The target was a bacterial thioesterase domain-containing protein. The site was a patch of beta strands and neighbouring loops, and the binder was a 117-residue nanobody.

Target sequence: MLTDKEKLKLLETHKPPCLDTLKGRATQLNSEKQTVIMEFDAVPEFCHSEAQIVQGGFITGMMDTCMAHLLIALLDFKFNPMSLDINVSFLAPAHPGILVAEAKILRIGKSIAFLSSTLSQGEKLVATSTSTIKLIPRL

Starting nanobody: EVQLVESGGGLVQPGGSLTLSCAASGFDVENSIVAWYRQAPGKKRELVAHILLFGSAKYMDSVKGRFTISRDNAKNSVYLQMNSLRAEDTAVYYCAANDVNTGRRSWGQGTLVTVSS

Backbone model:
């Protein structure tokens, strides 16, 4: 069985191209608690116009990839997650700088999983989300 | 009424340990990002550690491996276990919480930690 540290290395090795676009990385994984942390370096190009407020689509993408990374790691890299929905509540604006996503498992079935995620900047909660995700076996 | 009450501070020798407690009332710590700050005389208040909604913790570099933040939702409390204490850890320690439902930030009154021979 791979350790959480080894799983984090595999997540970096097999990261999707969109993670480079979002400027994100997985930094902590806790298989026992079934949680993951990802960090994202939000740049001005993520912002809505001149207000320096990170656009909600980027916020959504950060939480979506965080939930996907958790599933990939917990299922031993044997499944491709495919989001069926994502529901986001935006609670506060975010600005360029480090954004932190945290995800947890709500329920894992045979072919469907339910997850939630939060996104924060410092101590401010920026957004929360839930997602229903289809589990597609690899190869 | 929202209230945070710290306890567990005191005088301890270098290398010693203390456990700080932060008891919350008027809101659920389960629904909050909770942090410990400290302020030494003549210095700016600094973030020591915080715990995210799903229980993941983050620490300032100088306390990593020595301090552990934890949350007990049943007791509506957050703890800071401080090990291998050093003189530079001497400060008033404050608990702070950001409630996800209201967006409001609440502070405790602080508890003094003195690390001295």
């Amino acid at each position: 069985m791979l350790t959480d540290k080894e799983k984090l290395k595999l997540l970096e090795t097999h990261k999707p191209p969109c993670l480079d676009t979002l400027k994100g990385r997985a930094t902590q994984l806790n298989s026992e608690k079934q949680t993951v942390i990802m960090e994202f370096d939000a740049v001005p190009e993520f912002c809505h116009s001149e207000a320096q407020i990170v656009q909600g689509g980027f916020i959504t993408g950060m939480m979506d990839t965080c939930m996907a990374h958790l599933l990939i790691a917990l299922l031993d890299f044997k499944f491709n997650p495919m989001s069926l929905d994502i529901n986001v509540s935006f609670l506060a604006p975010a600005h360029p700088g480090i954004l932190v996503a945290e995800a947890k498992i709500l329920r894992i079935g045979k072919s469907i999983a339910f997850l939630s995620s939060t996104l924060s900047q410092g101590e401010k909660l920026v957004a929360t989300s839930t997602s229903t995700i289809k589990l597609i076996p690899r190869l | 009424e929202v209230q945070l009450v710290e306890s567990g501070g005191g005088l301890v020798q270098p290398g010693g340990s203390l456990t700080l407690s932060c008891a919350a009332s008027g809101f659920d710590v389960e629904n909050s990002i909770v942090a410990w700050y400290r302020q030494a005389p003549g210095k700016k208040r600094e973030l020591v550690a915080h715990i995210l909604l799903f229980g993941s913790a983050k620490y300032m570099d100088s306390v990593k491996g020595r301090f552990t933040i934890s949350r007990d939702n049943a007791k509506n409390s957050v703890y800071l276990q401080m090990n291998s204490l050093r003189a530079e850890d001497t400060a008033v320690y404050y608990c702070a919480a950001n409630d996800v439902n209201t967006g409001r930030r609440s502070w405790g009154q602080g508890t003094l930690v003195t690390v001295s021979s």

Every structure and binding verdict here was predicted from a modelled interface, not measured. Numbering is sequential along each chain and follows no antibody scheme. "The template" means the best design so far, on which each mutant was built.

At the start, the nanobody's CDR2 lay against the strands around target Glu102, while CDR1, CDR3 and framework Tyr37 gathered around target Glu123.

## Mutant 1: S56R

S56R was compared with the starting template, and its predicted binding was far worse. In CDR2, Ser56 had touched target Ile37 and hydrogen-bonded to target Glu102 through both backbone and side chain. The mutant could not be placed reliably. Arginine might seem a natural partner for glutamate, but it probably lacked room here.

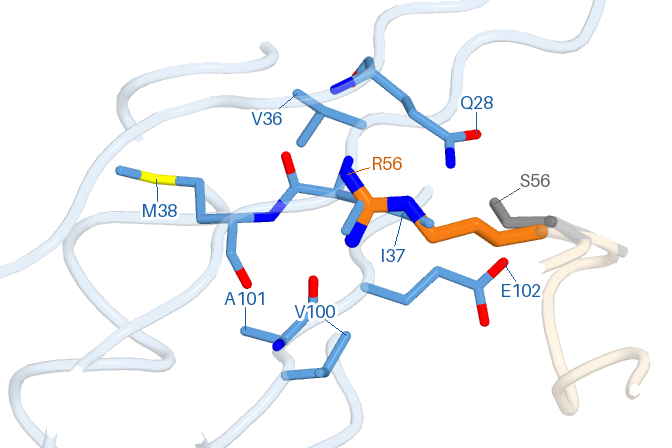
S56R overlaid on the template's pose, with the old side chain gray, the new one orange and target residues, including Ile37 and Glu102, blue. Dashes in these pictures mark polar contacts in a single prediction; the text counts only contacts that most of the models share.

## Mutant 2: N98H+G103L

Set against the template, N98H+G103L was predicted to bind tighter, and both CDR3 substitutions were kept. Asn98 had contacted only target Glu123, whereas His98 also reached Lys124 and Leu125 and hydrogen-bonded to the Leu125 backbone. Gly103 had lacked a steady partner, while Leu103 made a hydrophobic contact with target Leu91. Binder His50 also gained a hydrogen bond to the backbone of target Gly122. The larger side chains plausibly helped by covering more surface, though neither was tested alone.

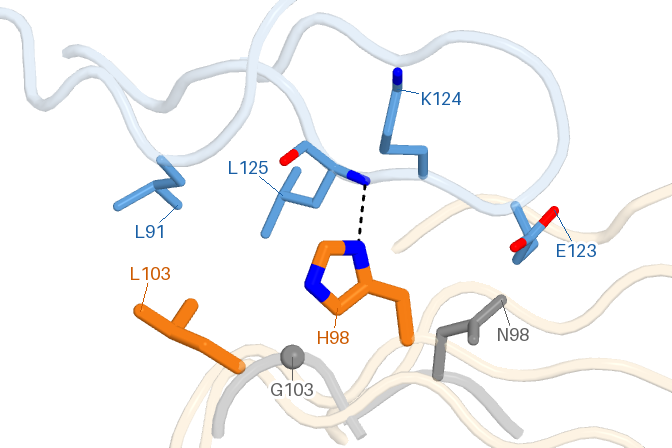
N98H+G103L with target Leu91, Glu123, Lys124 and Leu125.

## Mutant 3: V100K

With V100K in place, modelled binding was stronger, and this mutant became the template. In CDR3, Val100 had rested against target Leu125, but the lysine found no steady partner. Binder Leu53 picked up contact with Leu125 and binder Arg105 settled against target Glu123, while His50 and His98 lost their hydrogen bonds to the target backbone. These mixed changes did not clearly explain the gain.

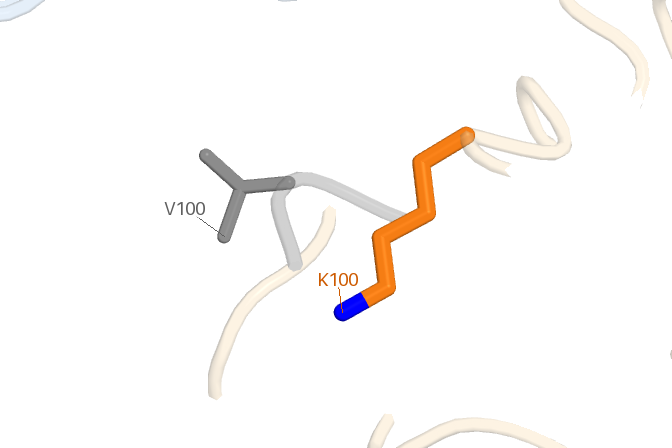
V100K with the old binder overlaid on the new pose and no target residue near enough to draw.

## Mutant 4: H50F

The nanobody bearing H50F was expected to bind worse than the template and was dropped. In CDR2, His50 had touched target Gly122, and phenylalanine touched Glu123 as well. Some contacts appeared elsewhere, but binder Leu52 and Lys58 lost target Ile37, and Ser56 lost its packing against target Glu102. The larger, nonpolar ring may have unsettled the rest of CDR2.

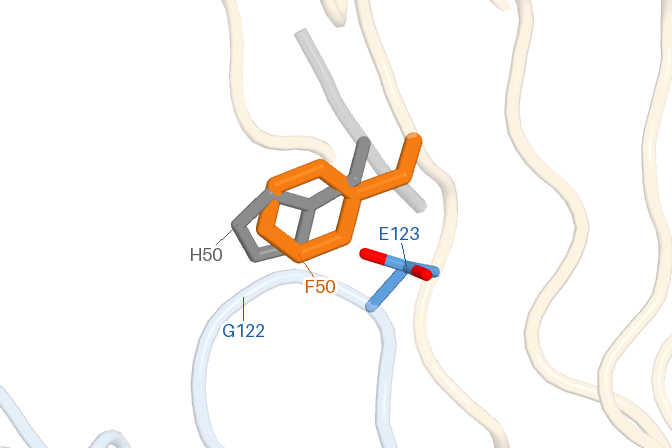
H50F beside target Gly122 and Glu123.

## Mutant 5: I33R

I33R was predicted to lower affinity sharply, so the template stood. Ile33 in CDR1 had nestled against target Glu123 and Leu125, and the mutant gave no trustworthy binding arrangement. A long, charged side chain probably could not replace that compact hydrophobic contact, even with a glutamate nearby.

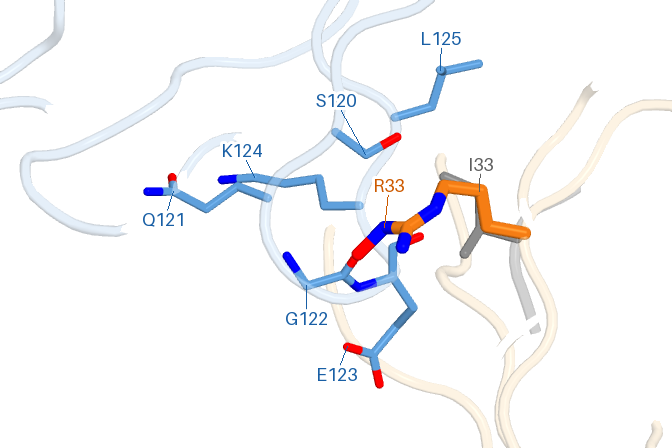
I33R with the target stretch from Ser120 to Leu125.

## Mutant 6: F54Y+G55K

When F54Y+G55K was weighed against the template, its computed binding was far worse. Phe54 in CDR2 had spanned two target strands, covering Glu102 to Lys104 and Ser116 to Thr118, and both it and Gly55 had made backbone hydrogen bonds with Glu102. The modelled complex became uncertain. Either the added hydroxyl or the loss of a small, flexible glycine could have spoiled the fit.

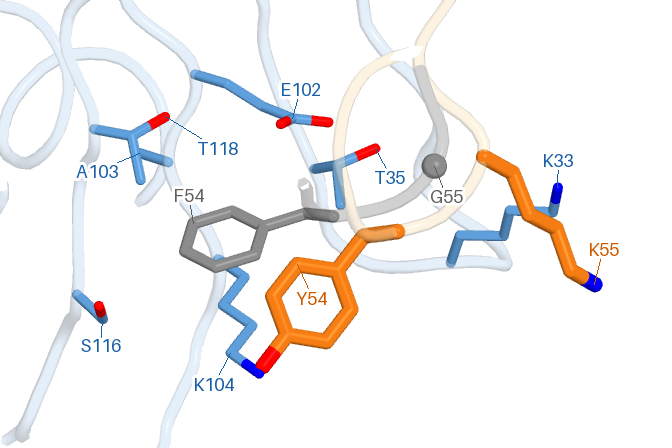
F54Y+G55K overlaid on the template's pose near target Thr35, Glu102, Lys104 and Thr118.

## Mutant 7: K58V

Against the template, K58V came out as the tighter predicted binder and was carried forward. Lys58 in CDR2 had formed a salt bridge with target Glu39 and leaned on target Ile37 and Val100. Valine only grazed these residues. Elsewhere, binder Tyr37 gained a hydrogen bond to the backbone of target Glu123, Ala35 contacted that same residue, and Leu47 met target Gly122. Salt bridges pay a cost in shedding water, so giving this one up may have mattered less than better seating on the target loop.

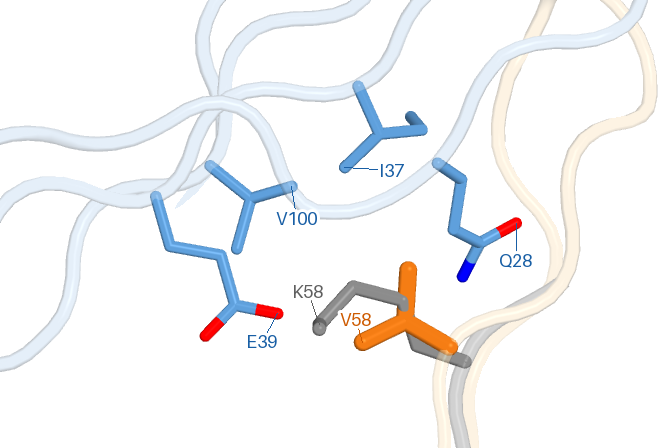
K58V with target Gln28, Ile37, Glu39 and Val100.

## Mutant 8: L52Y+K100E

With L52Y+K100E, predicted binding was far weaker than the template's. Leu52 in CDR2 had lain against target Glu102, while Lys100 in CDR3 had hardly reached target Leu125. No dependable complex emerged. Crowding by tyrosine was a plausible cause, but the charge reversal could also have contributed at this acidic site.

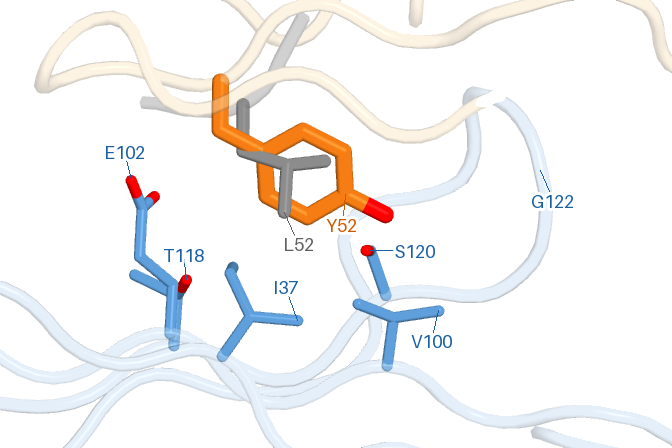
L52Y overlaid on the template's pose near target Ile37, Val100, Glu102 and Thr118.

## Mutant 9: H50F

The binder bearing H50F, now alongside Val58, was modelled as holding the target less well than the template did. Here His50 had both touched target Gly122 and hydrogen-bonded to its backbone. Phenylalanine, whose ring cannot make that bond, contacted target Val100 instead. The lost bond was probably only part of the reason, since H50F had also hurt in a template that lacked it.

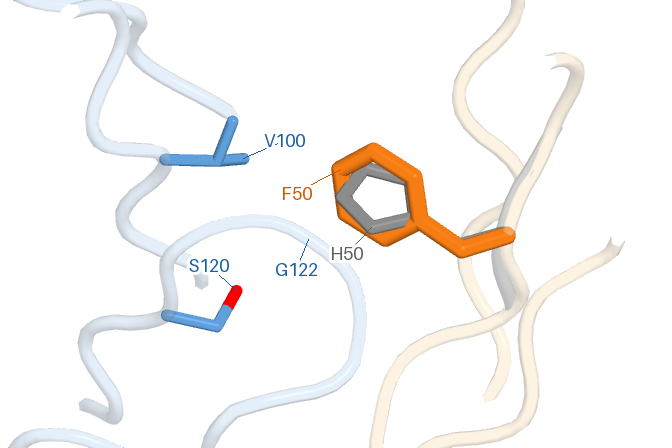
H50F with target Val100, Ser120 and Gly122.

## Mutant 10: F54R

F54R was classed as strongly affinity-lowering in the prediction. It removed the CDR2 ring that had lain across the target strands, and the mutant had no convincing placement. Arginine probably fitted that surface poorly, and it would have brought positive charge near target Lys104.

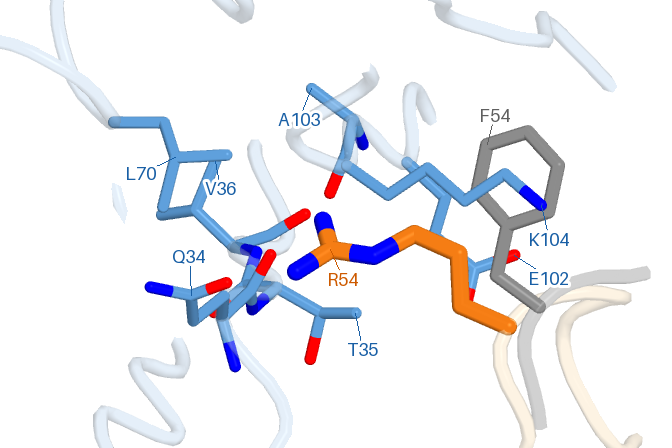
F54R overlaid on the template's pose near target Thr35, Glu102, Ala103 and Lys104.

## Mutant 11: H50F+L52G

H50F+L52G was assessed against the template, and its predicted binding was worse. Phe50 again traded target Gly122 for target Val100, and Gly52 kept little of leucine's contact with target Glu102. Binder Val58 gained target Ile37, but Leu103 lost target Leu91. Because H50F alone had been unfavourable, the glycine's share remained unclear.

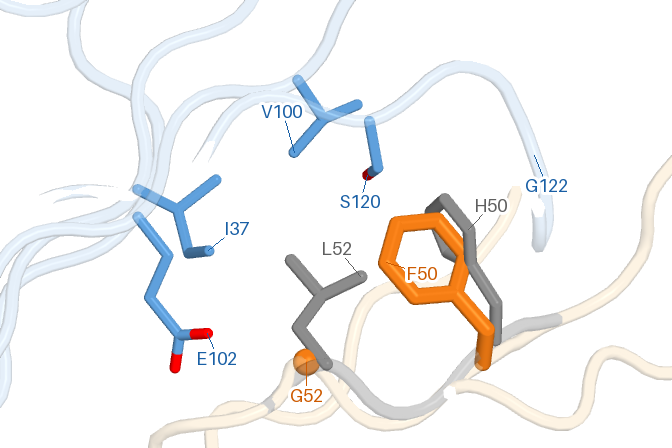
H50F+L52G with target Ile37, Val100, Glu102 and Gly122.

## Mutant 12: I33L+L52D

Relative to the template, I33L+L52D was computed to bind far more weakly. Binder Ile33 had contacted target Glu123 and Leu125, and Leu52 had contacted target Glu102. The mutant's contacts could not be established. Aspartate might have been repelled by Glu102, although the altered branching at position 33 could also have mattered.

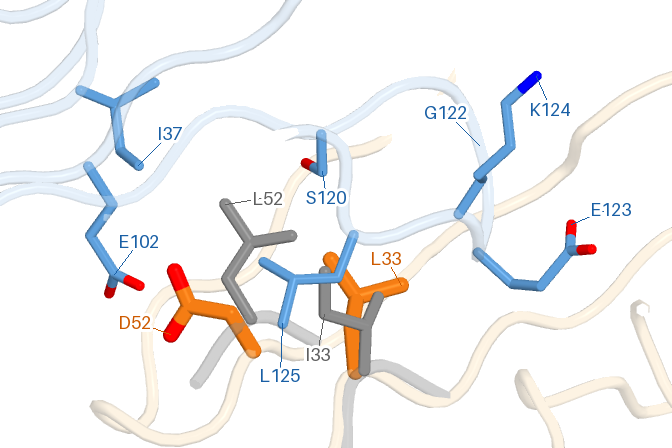
I33L+L52D overlaid on the template's pose near target Glu102, Glu123 and Leu125.

## Mutant 13: V58T

With V58T in CDR2, expected binding was weaker than the template's. Valine had only brushed the target, while threonine made a steady contact with target Ile37, so the contacts did not explain the loss. A hydroxyl may have been less suitable than a methyl beside that hydrophobic residue.

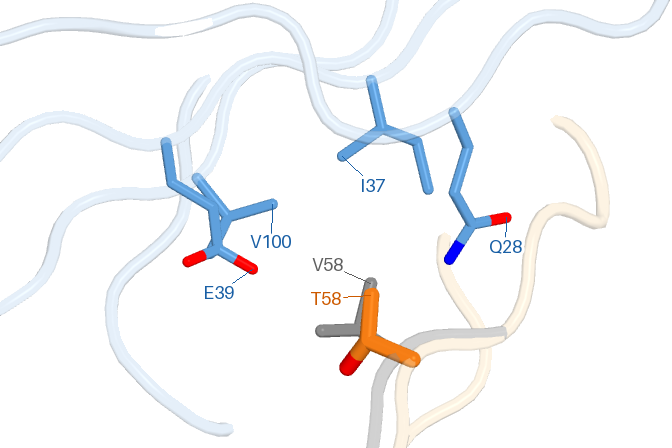
V58T with target Gln28, Ile37, Glu39 and Val100.

## Mutant 14: R105S

The nanobody bearing R105S was predicted to bind about as well as the template, which was retained. Arg105 in CDR3 had formed a salt bridge with target Glu123 but also sat against the positively charged target Lys124. Serine made only faint contact with Glu123. Losing an attraction and a repulsion together may have roughly cancelled out.

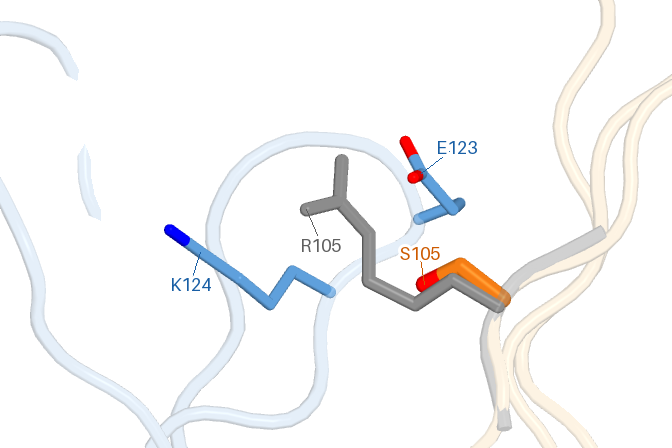
R105S beside target Glu123 and Lys124.

## Mutant 15: F54R+G55R

F54R+G55R was predicted to reduce affinity greatly. Both original CDR2 residues had made backbone hydrogen bonds with target Glu102, and the mutant could not be positioned with confidence. F54R had been very damaging alone, so this said little about Gly55 itself.

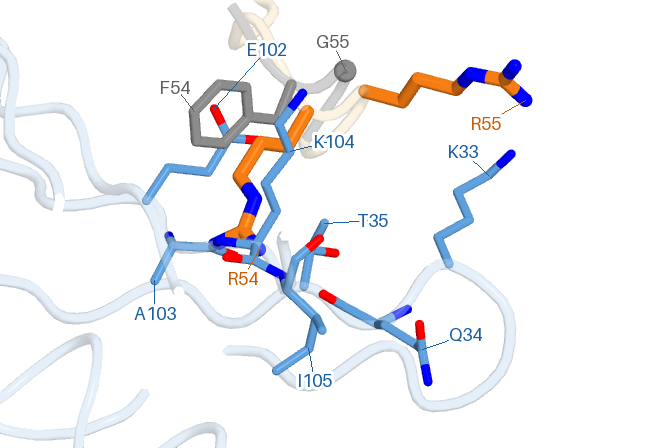
F54R+G55R overlaid on the template's pose near target Lys33, Glu102 and Lys104.

## Mutant 16: L53M

L53M was compared with the template, and its modelled binding was worse. Methionine preserved this CDR2 position's backbone hydrogen bond with target Glu102 and its contacts with Thr118 and Leu125. However, the backbone hydrogen bonds linking binder Gly55 to target Glu102 and binder Tyr37 to target Glu123 disappeared, as did the contact of Leu47 with target Gly122. The longer side chain may have shifted the nanobody's seating.

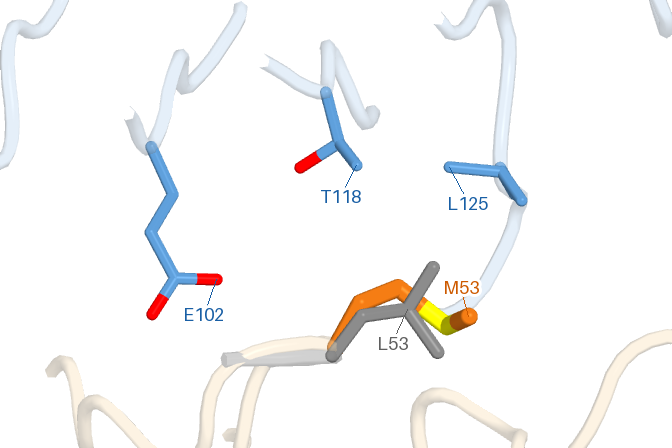
L53M with target Glu102, Thr118 and Leu125.

## The best design and what the predictions favoured

The best design was mutant 7, carrying N98H+G103L+V100K+K58V. It had a confidently modelled interface and was predicted to bind far better than the start.

Final nanobody: EVQLVESGGGLVQPGGSLTLSCAASGFDVENSIVAWYRQAPGKKRELVAHILLFGSAVYMDSVKGRFTISRDNAKNSVYLQMNSLRAEDTAVYYCAAHDKNTLRRSWGQGTLVTVSS

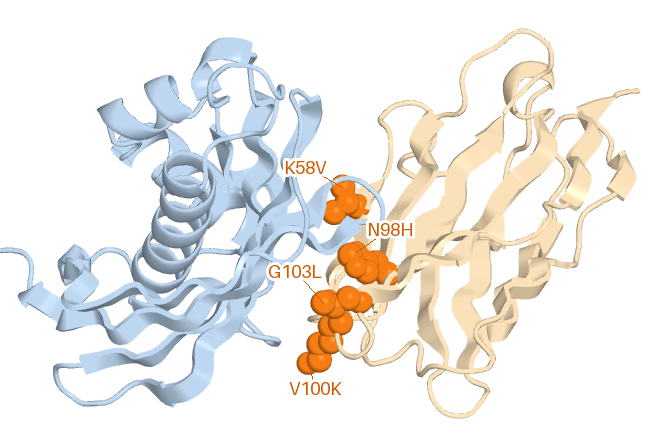
The final complex, with the target pale blue, the binder pale orange and side chains that differ from the start as orange spheres.

The predictions favoured a binder whose CDR2 hydrogen-bonded to target Glu102, with phenylalanine at 54 across the strands, leucine at 53 and a small serine at 56. Leu52 and Gly55 belonged to that arrangement but were never changed alone. Valine at 58 did better than lysine or threonine.

Around target Gly122 to Leu125, the preferred binder had hydrophobic Ile33 and polar His50, with Tyr37 supplying further hydrogen bonds. In CDR3, His98 and Leu103 helped as a pair, lysine beat valine at 100, and the Arg105 salt bridge appeared dispensable.

The changes to avoid were arginine at 33, 54 or 56, phenylalanine at 50 and methionine at 53. Despite the site's glutamates, predicted binding seemed to depend more on close fit and backbone hydrogen bonds than on pairing charges.